How does a protein grip a site made mostly of loops, where prolines and exposed backbone lie beside charged side chains? It has to cover the nonpolar surfaces while compensating any polar groups that it strips of water. Our target, a bacterial SET domain-containing protein-lysine N-methyltransferase, poses this problem to a 77-residue minibinder.

Target sequence: MIRVFEGIEVRSSDIEGVGVFAARRFEPGERILRFDHSDPLGPDRPQRPDLGEREVYVDQIAGGVQVYLPAPGRHVNSSCDPSARVRWDDGECWAVAYRVIEPGEEITVDYVIATHGEEAQECRCGASRCRGVIPGSVFDLGDAWLREYEPLMAEWFIRENLPEYLAMCDRLGIRPRV

Starting binder sequence: MVLTYKKGNLVIVGEQRGKDRMVVKIYVKEGDIPLTIRTVIKKDSKDYKKLEELIKNLSPETREEILRVVENYRKQL

Predicted complex (target, then binder):
């Protein structure tokens, strides 16, 4: 089934399951879609597996809050050579083109950039630079990856993982952004 | 199999994966401390060290209840 949203479509992905695909050209820096964080999980709204809710659609945001993502944002897959990045603008979370994206290309981000304290996962994204893994922490990446990704880390993520971030900056000779 | 436990501000949801594992999500608010925890338990393992670290800042009563419920879920595998 193809579900069409403004300038994108949701359909089967060669990376994993269902993915988000460009239905038009996006230029670098252009907003693609907003990740809708209006459904936070908690004691009054637990995830409901009995109603078909899936753990893979849960995302973590600032303050240790978990949210249940609706489509289309829930379907954005990870890639080690992502076409998009996550950007926070005035408290809203966006997928933003990281390079030119042509119609038919998959919209992907690299999940590792906002990851710490998780179990590592196998990665089969198919990119030529694929790491084979999504580490449980961005801080486990090699120095070249960290130099590329440090500018993409959200300020809230940096603040919540400050010791690891500062140690990374000191090791790499980077001036901390916070 | 889906198991659900609720007592006040503590909710523990278990979802079985295959024949020998369960993903357990723990939702708790204790005073001003909101906590959402994910752990995986296995039929043949009583090793809860990771879970104990994740809940270490909760009251002793709440930690004991979480561990008791999680062990009960494991026994149902």
């Amino acid at each position: 089934m193809i579900r069409v949203f403004e300038g994108i479509e949701v359909r089967s992905s060669d990376i994993e399951g269902v993915g988000v695909f460009a239905a038009r050209r996006f230029e670098p820096g252009e907003r693609i879609l907003r990740f809708d964080h209006s459904d936070p999980l908690g004691p009054d709204r637990p995830q409901r597996p009995d109603l078909g809710e899936r753990e893979v659609y849960v995302d973590q945001i600032a303050g240790g809050v978990q949210v249940y993502l609706p489509a289309p944002g829930r379907h954005v897959n990870s890639s080690c050579d992502p076409s998009a990045r996550v950007r926070w603008d005035d408290g809203e979370c966006w997928a933003v083109a990281y390079r030119v994206i042509e119609p038919g290309e998959e919209i992907t981000v690299d999940y590792v950039i906002a990851t710490h304290g998780e179990e590592a996962q196998e990665c089969r994204c198919g990119a030529s630079r694929c790491r084979g893994v999504i580490p449980g922490s961005v801080f486990d990446l090699g120095d070249a990856w960290l130099r590329e990704y440090e500018p993409l880390m959200a300020e809230w993520f940096i603040r919540e993982n400050l010791p690891e971030y500062l140690a990374m900056c000191d090791r790499l000779g980077i001036r901390p952004r916070v | 199999m889906v198991l659900t436990y609720k007592k006040g501000n503590l909710v523990i949801v278990g979802e079985q994966r295959g024949k020998d594992r369960m993903v357990v999500k723990i939702y708790v608010k204790e005073g001003d401390i909101p906590l959402t925890i994910r752990t995986v338990i296995k039929k043949d393992s009583k090793d809860y060290k990771k879970l104990e670290e994740l809940i270490k800042n909760l009251s002793p009563e709440t930690r004991e209840e979480i561990l008791r419920v999680v062990e009960n879920y494991r026994k149902q595998l």

All structures and binding effects here are computed, and only experiment could confirm them. Each trial changes the binder and compares the result with the reference, the best design so far, which is initially the starting sequence.

## Trial 1: Leucine at 27

When you put p.Tyr27Leu into the binder, predicted affinity falls. Tyr27, on strand 3, rests against target Gly42, Pro43 and Pro46 and hydrogen-bonds to the backbone of Gln47. The leucine variant has no reliable placement on the target, suggesting that a smaller, branched side chain covers this loop poorly.

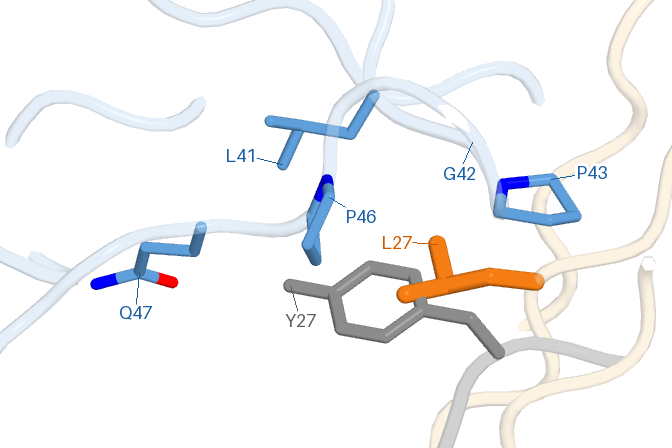
p.Tyr27Leu, with the old side chain gray, the new one orange, and target Leu41, Gly42, Pro43, Pro46 and Gln47 blue. These views use one predicted model apiece and draw its polar contacts as dashes; only those that persist from model to model count as bonds in the text.

## Trial 2: Glutamine at 27

The binding prediction for p.Tyr27Gln is a loss. Glutamine can form hydrogen bonds but lacks the broad face that tyrosine lays against the target prolines. Its binding geometry is uncertain, and polarity alone seems a poor substitute.

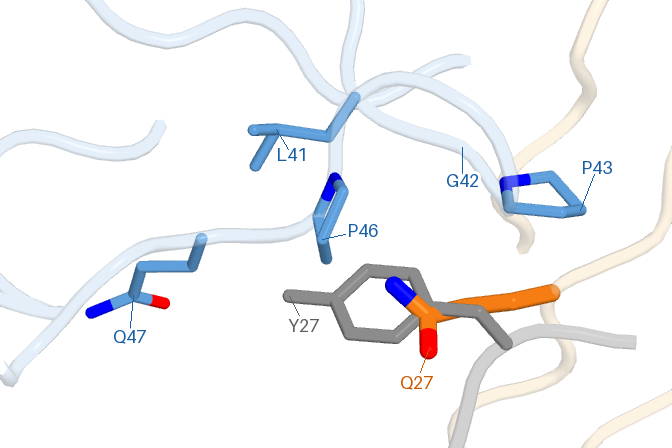
p.Tyr27Gln beside target Gly42, Pro43, Pro46 and Gln47.

## Trial 3: Serine at 13

With p.Val13Ser, the binder is expected to bind less avidly. Val13, on strand 2, lies against target Pro49, whereas the serine variant cannot be placed with confidence. A small polar group probably makes a poor partner for proline's hydrocarbon ring.

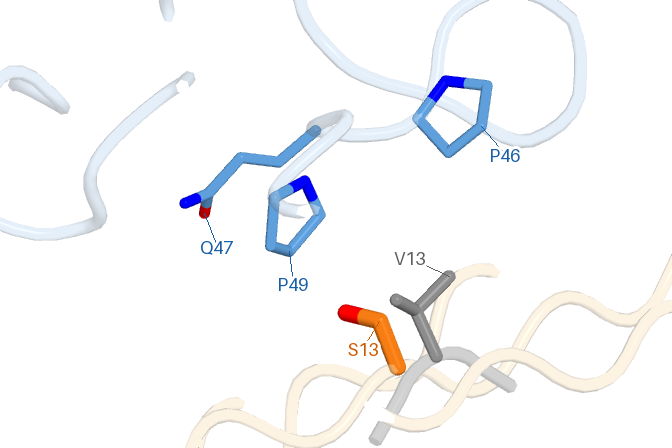
p.Val13Ser near target Pro46, Gln47 and Pro49.

## Trial 4: Methionine at 27

Putting p.Tyr27Met into the binder lowers predicted affinity. Methionine is nonpolar and adaptable, yet no dependable arrangement replaces tyrosine's contacts with the target loop. Shape may matter here as well as hydrophobicity. The starting design remains the reference.

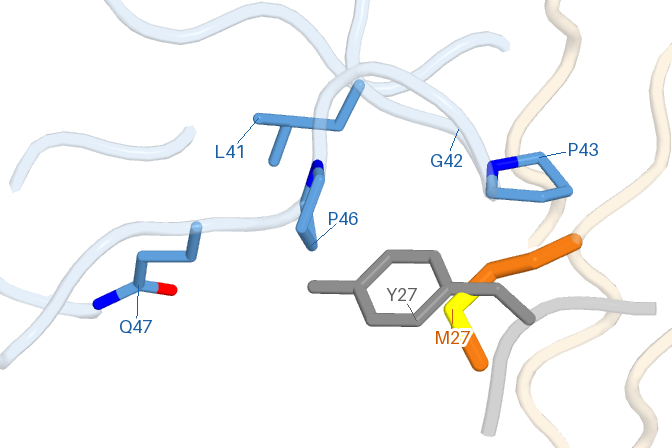
p.Tyr27Met beside target Gly42, Pro43, Pro46 and Gln47.

## Trial 5: Alanine at 34

The computed result for p.Pro34Ala is a large gain in binding, and this design becomes the reference. Pro34, on strand 4, has no persistent target contact, and alanine only grazes target Pro43.

The binder, however, shifts its position. Its Glu15 leaves target Pro49 to pack and form a salt bridge with target Arg54, and to hydrogen-bond with the backbone of Glu55. Binder Arg17 loses its salt bridge to target Glu55, and binder Val11 leaves target Pro43. Removing proline's backbone constraint may allow this reseating, so the benefit is probably indirect.

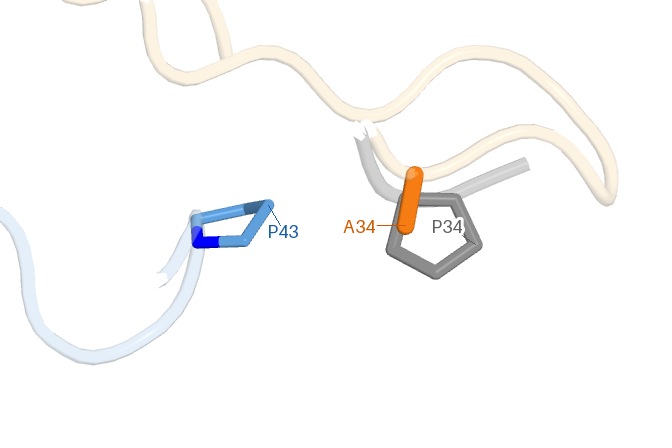
p.Pro34Ala near target Pro43, with the old binder laid onto the new pose.

## Trial 6: Valine at 34

With p.Ala34Val, the modelled binder may well bind less avidly. Valine contacts target Pro43 more fully than alanine does, binder Glu15 gains a hydrogen bond to target Gln47, and binder Arg17 again pairs with target Glu55. But binder Lys25 loses its salt bridge to that glutamate, and binder Thr36 parts from target Gly42. The exchange appears unfavorable, and alanine stays.

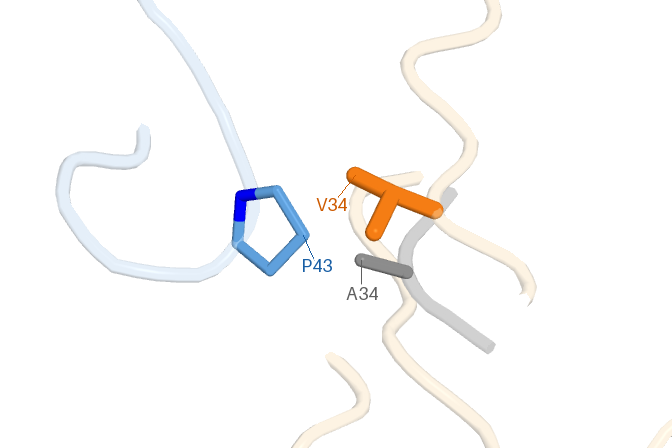
p.Ala34Val beside target Pro43.

## Trial 7: Lysine at 15

When you introduce p.Glu15Lys, predicted affinity falls sharply. Glu15, on strand 2, engages target Arg54 and the backbone of Glu55, while the variant has no trustworthy bound arrangement. Lysine would likely repel the arginine, and its side chain cannot take over as a hydrogen-bond acceptor.

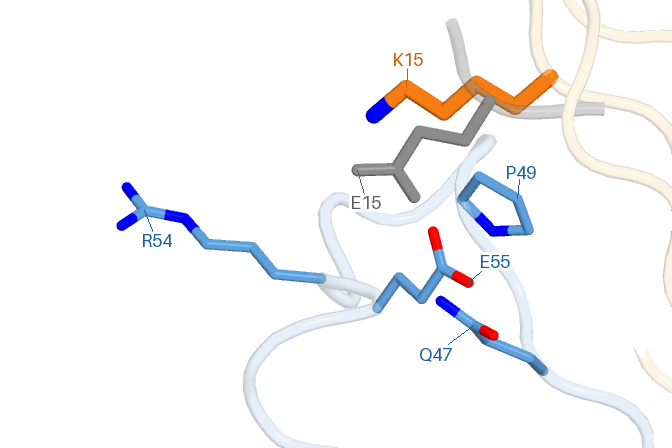
p.Glu15Lys with target Gln47, Pro49, Arg54 and Glu55.

## Trial 8: Threonine at 38

The binding prediction for p.Arg38Thr is a large loss. From strand 4, Arg38 forms salt bridges with target Glu55 and Glu118. Threonine leaves the binder's placement uncertain, presumably because a short, neutral side chain cannot link these acids.

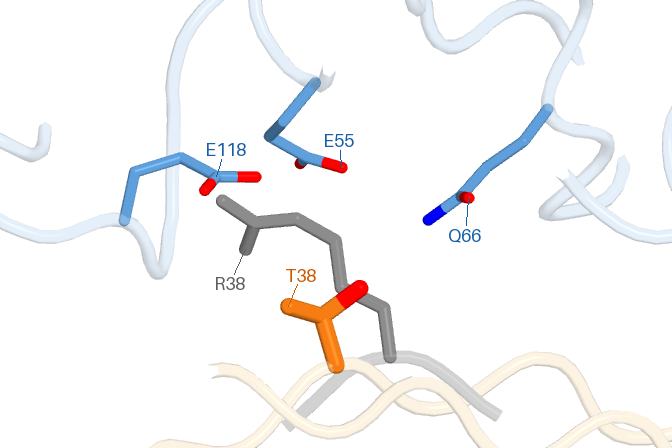
p.Arg38Thr with target Glu55, Gln66 and Glu118.

## Trial 9: Lysine at 17

With p.Arg17Lys, the binder is expected to bind far less avidly. Arg17, on strand 2, leans on target Glu55 despite the like charge of nearby Arg54. Lysine makes no lasting contact, and the binder shifts: its Val2, Val11 and Glu15 gain contacts with target Asp50, Pro43 and Pro49, respectively, but Glu15 loses its bonds to target Arg54 and Glu55. Since charge is conserved, arginine's reach or flat end group may be what supports the reference arrangement.

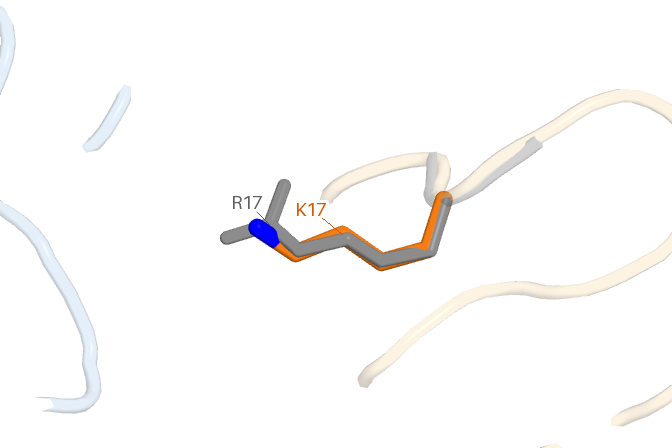
p.Arg17Lys, with the old binder laid onto the new pose and no target residue close enough to draw.

## Trial 10: Leucine at 28

Introducing p.Val28Leu lowers computed affinity. Either side chain at this strand 3 position only brushes target Pro43, and with leucine, binder Thr36 loses contact with target Gly42. The added bulk may disturb neighboring packing.

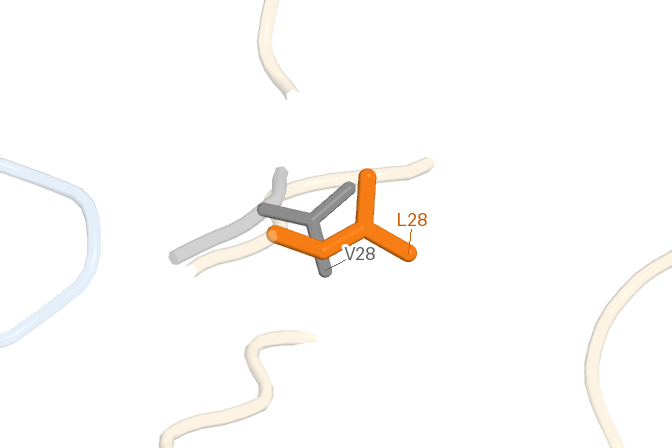
p.Val28Leu, with no target residue close enough to draw.

## Trial 11: Phenylalanine at 27

The binding prediction for p.Tyr27Phe is a gain, and the change joins Ala34 in the reference. Phenylalanine keeps the contacts that tyrosine now makes with target Leu41, Gly42, Pro46 and Gln47, while giving up Pro43 and the backbone hydrogen bond. Binder Lys25 also gains packing against target Gln66.

Together with the leucine, glutamine and methionine results, this points to the aromatic ring as the useful part. The hydroxyl's bond may not repay the cost of shedding water.

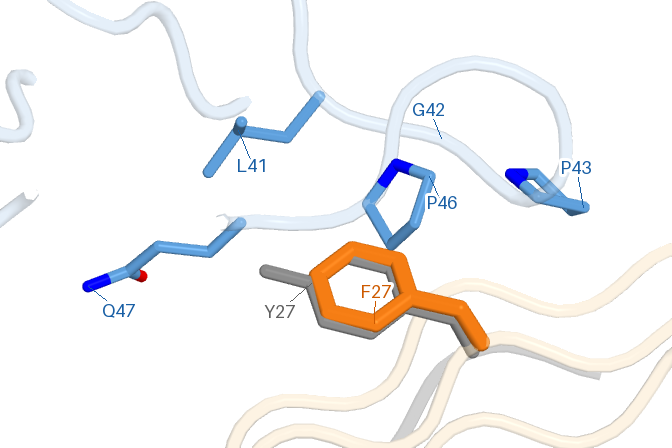
p.Tyr27Phe beside target Leu41, Gly42, Pro43, Pro46 and Gln47.

## Trial 12: Tyrosine at 25

With p.Lys25Tyr, the binder is predicted to bind much less avidly. Lys25, on strand 3, hydrogen-bonds to target Gln47 and Gln66 and pairs with Glu55. No convincing bound structure emerges for tyrosine, whose rigid, neutral ring probably cannot serve this polar cluster as a flexible cation does.

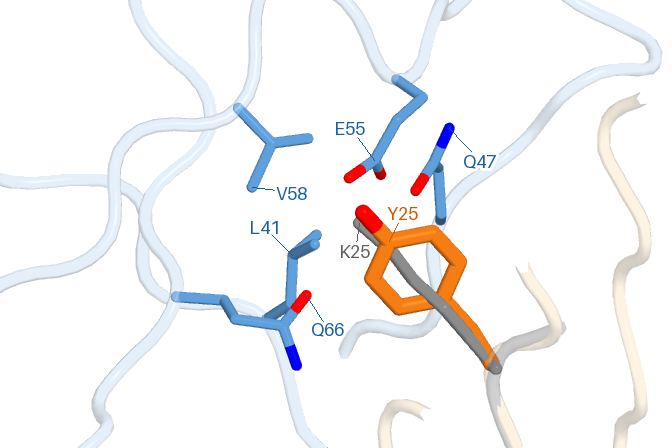
p.Lys25Tyr laid onto the earlier design's pose, with target Leu41, Gln47, Glu55, Val58 and Gln66.

## Trial 13: Methionine at 29

When you put p.Lys29Met into strand 3, predicted affinity falls. Both side chains lie against target Pro43, but only lysine forms a salt bridge with Asp44. With packing preserved, the missing charge pair is the likely cost.

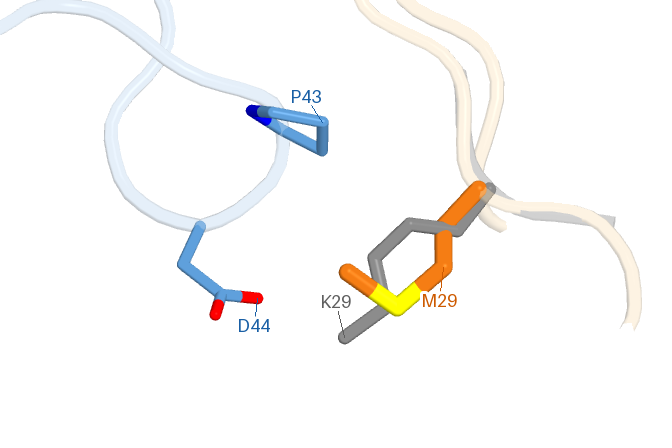
p.Lys29Met beside target Pro43 and Asp44.

## Trial 14: Glycine at 27

The computed result for p.Phe27Gly is a large loss of binding. Glycine removes the ring that covers target Leu41, Gly42, Pro46 and Gln47, and the complex becomes ill defined. Besides leaving that surface bare, glycine may loosen the binder's strand.

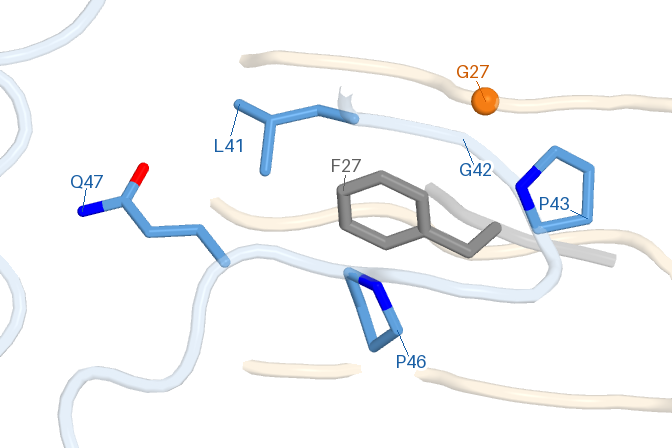
p.Phe27Gly with target Leu41, Gly42, Pro43, Pro46 and Gln47.

## Trial 15: Phenylalanine at 4

With p.Thr4Phe, the binder is expected to bind about as before, so the reference stands. Thr4, on strand 1, only skims target Pro49. Phenylalanine settles against both Pro49 and Asp50, but binder Val23 loses contact with target Glu55, and the effects may cancel.

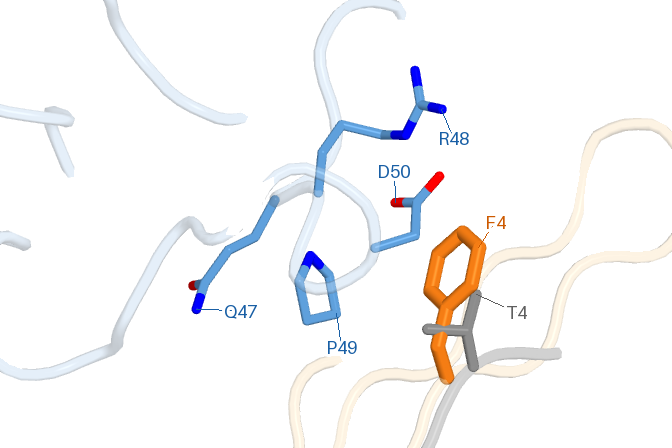
p.Thr4Phe near target Gln47, Arg48, Pro49 and Asp50.

## Trial 16: Glutamine at 4

When you introduce p.Thr4Gln, predicted affinity rises, and the change is kept. Where threonine grazes target Pro49, glutamine lightly reaches Asp50 as well. A longer polar side chain may suit this edge, but such faint contacts do not explain the gain.

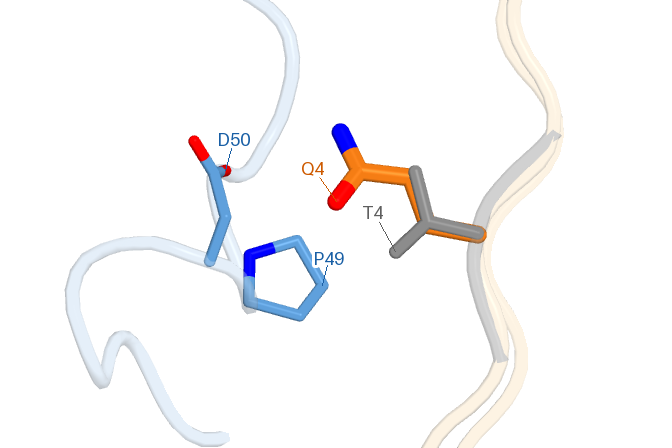
p.Thr4Gln near target Pro49 and Asp50.

## What the target asks of a binder

The best design overall carries p.Thr4Gln, p.Tyr27Phe and p.Pro34Ala. It is predicted to bind far better than the starting design, with a confidently modelled interface.

Final binder sequence: MVLQYKKGNLVIVGEQRGKDRMVVKIFVKEGDIALTIRTVIKKDSKDYKKLEELIKNLSPETREEILRVVENYRKQL

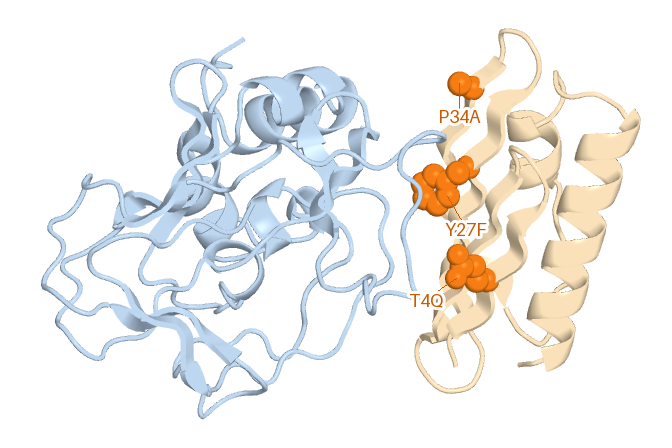
The final complex, with the target pale blue, the binder pale orange, and side chains that differ from the start as orange spheres.

The predictions favor nonpolar cover for the target's proline-rich loop: an aromatic ring at binder position 27, preferably phenylalanine, and valine at 13 against target Pro49. Binder Val2 and Val11 extend this surface, though neither is tested.

They also favor precisely placed charges. Binder Glu15 pairs with target Arg54, binder Lys25 and Arg38 share target Glu55, with the arginine also reaching Glu118, and binder Lys29 meets target Asp44. Binder Arg21 pairs with target Glu119, but its contribution is untested. Around these contacts, the preferred binder residues are alanine at 34, arginine at 17 and glutamine at 4.

The predictions argue against removing the ring at 27, putting serine at 13, neutralizing or reversing the tested charge pairs, and adding bulk to Val28 or Ala34. Even a charge-conserving change can reseat the binder unfavorably, so judge each one by its effect across the whole interface.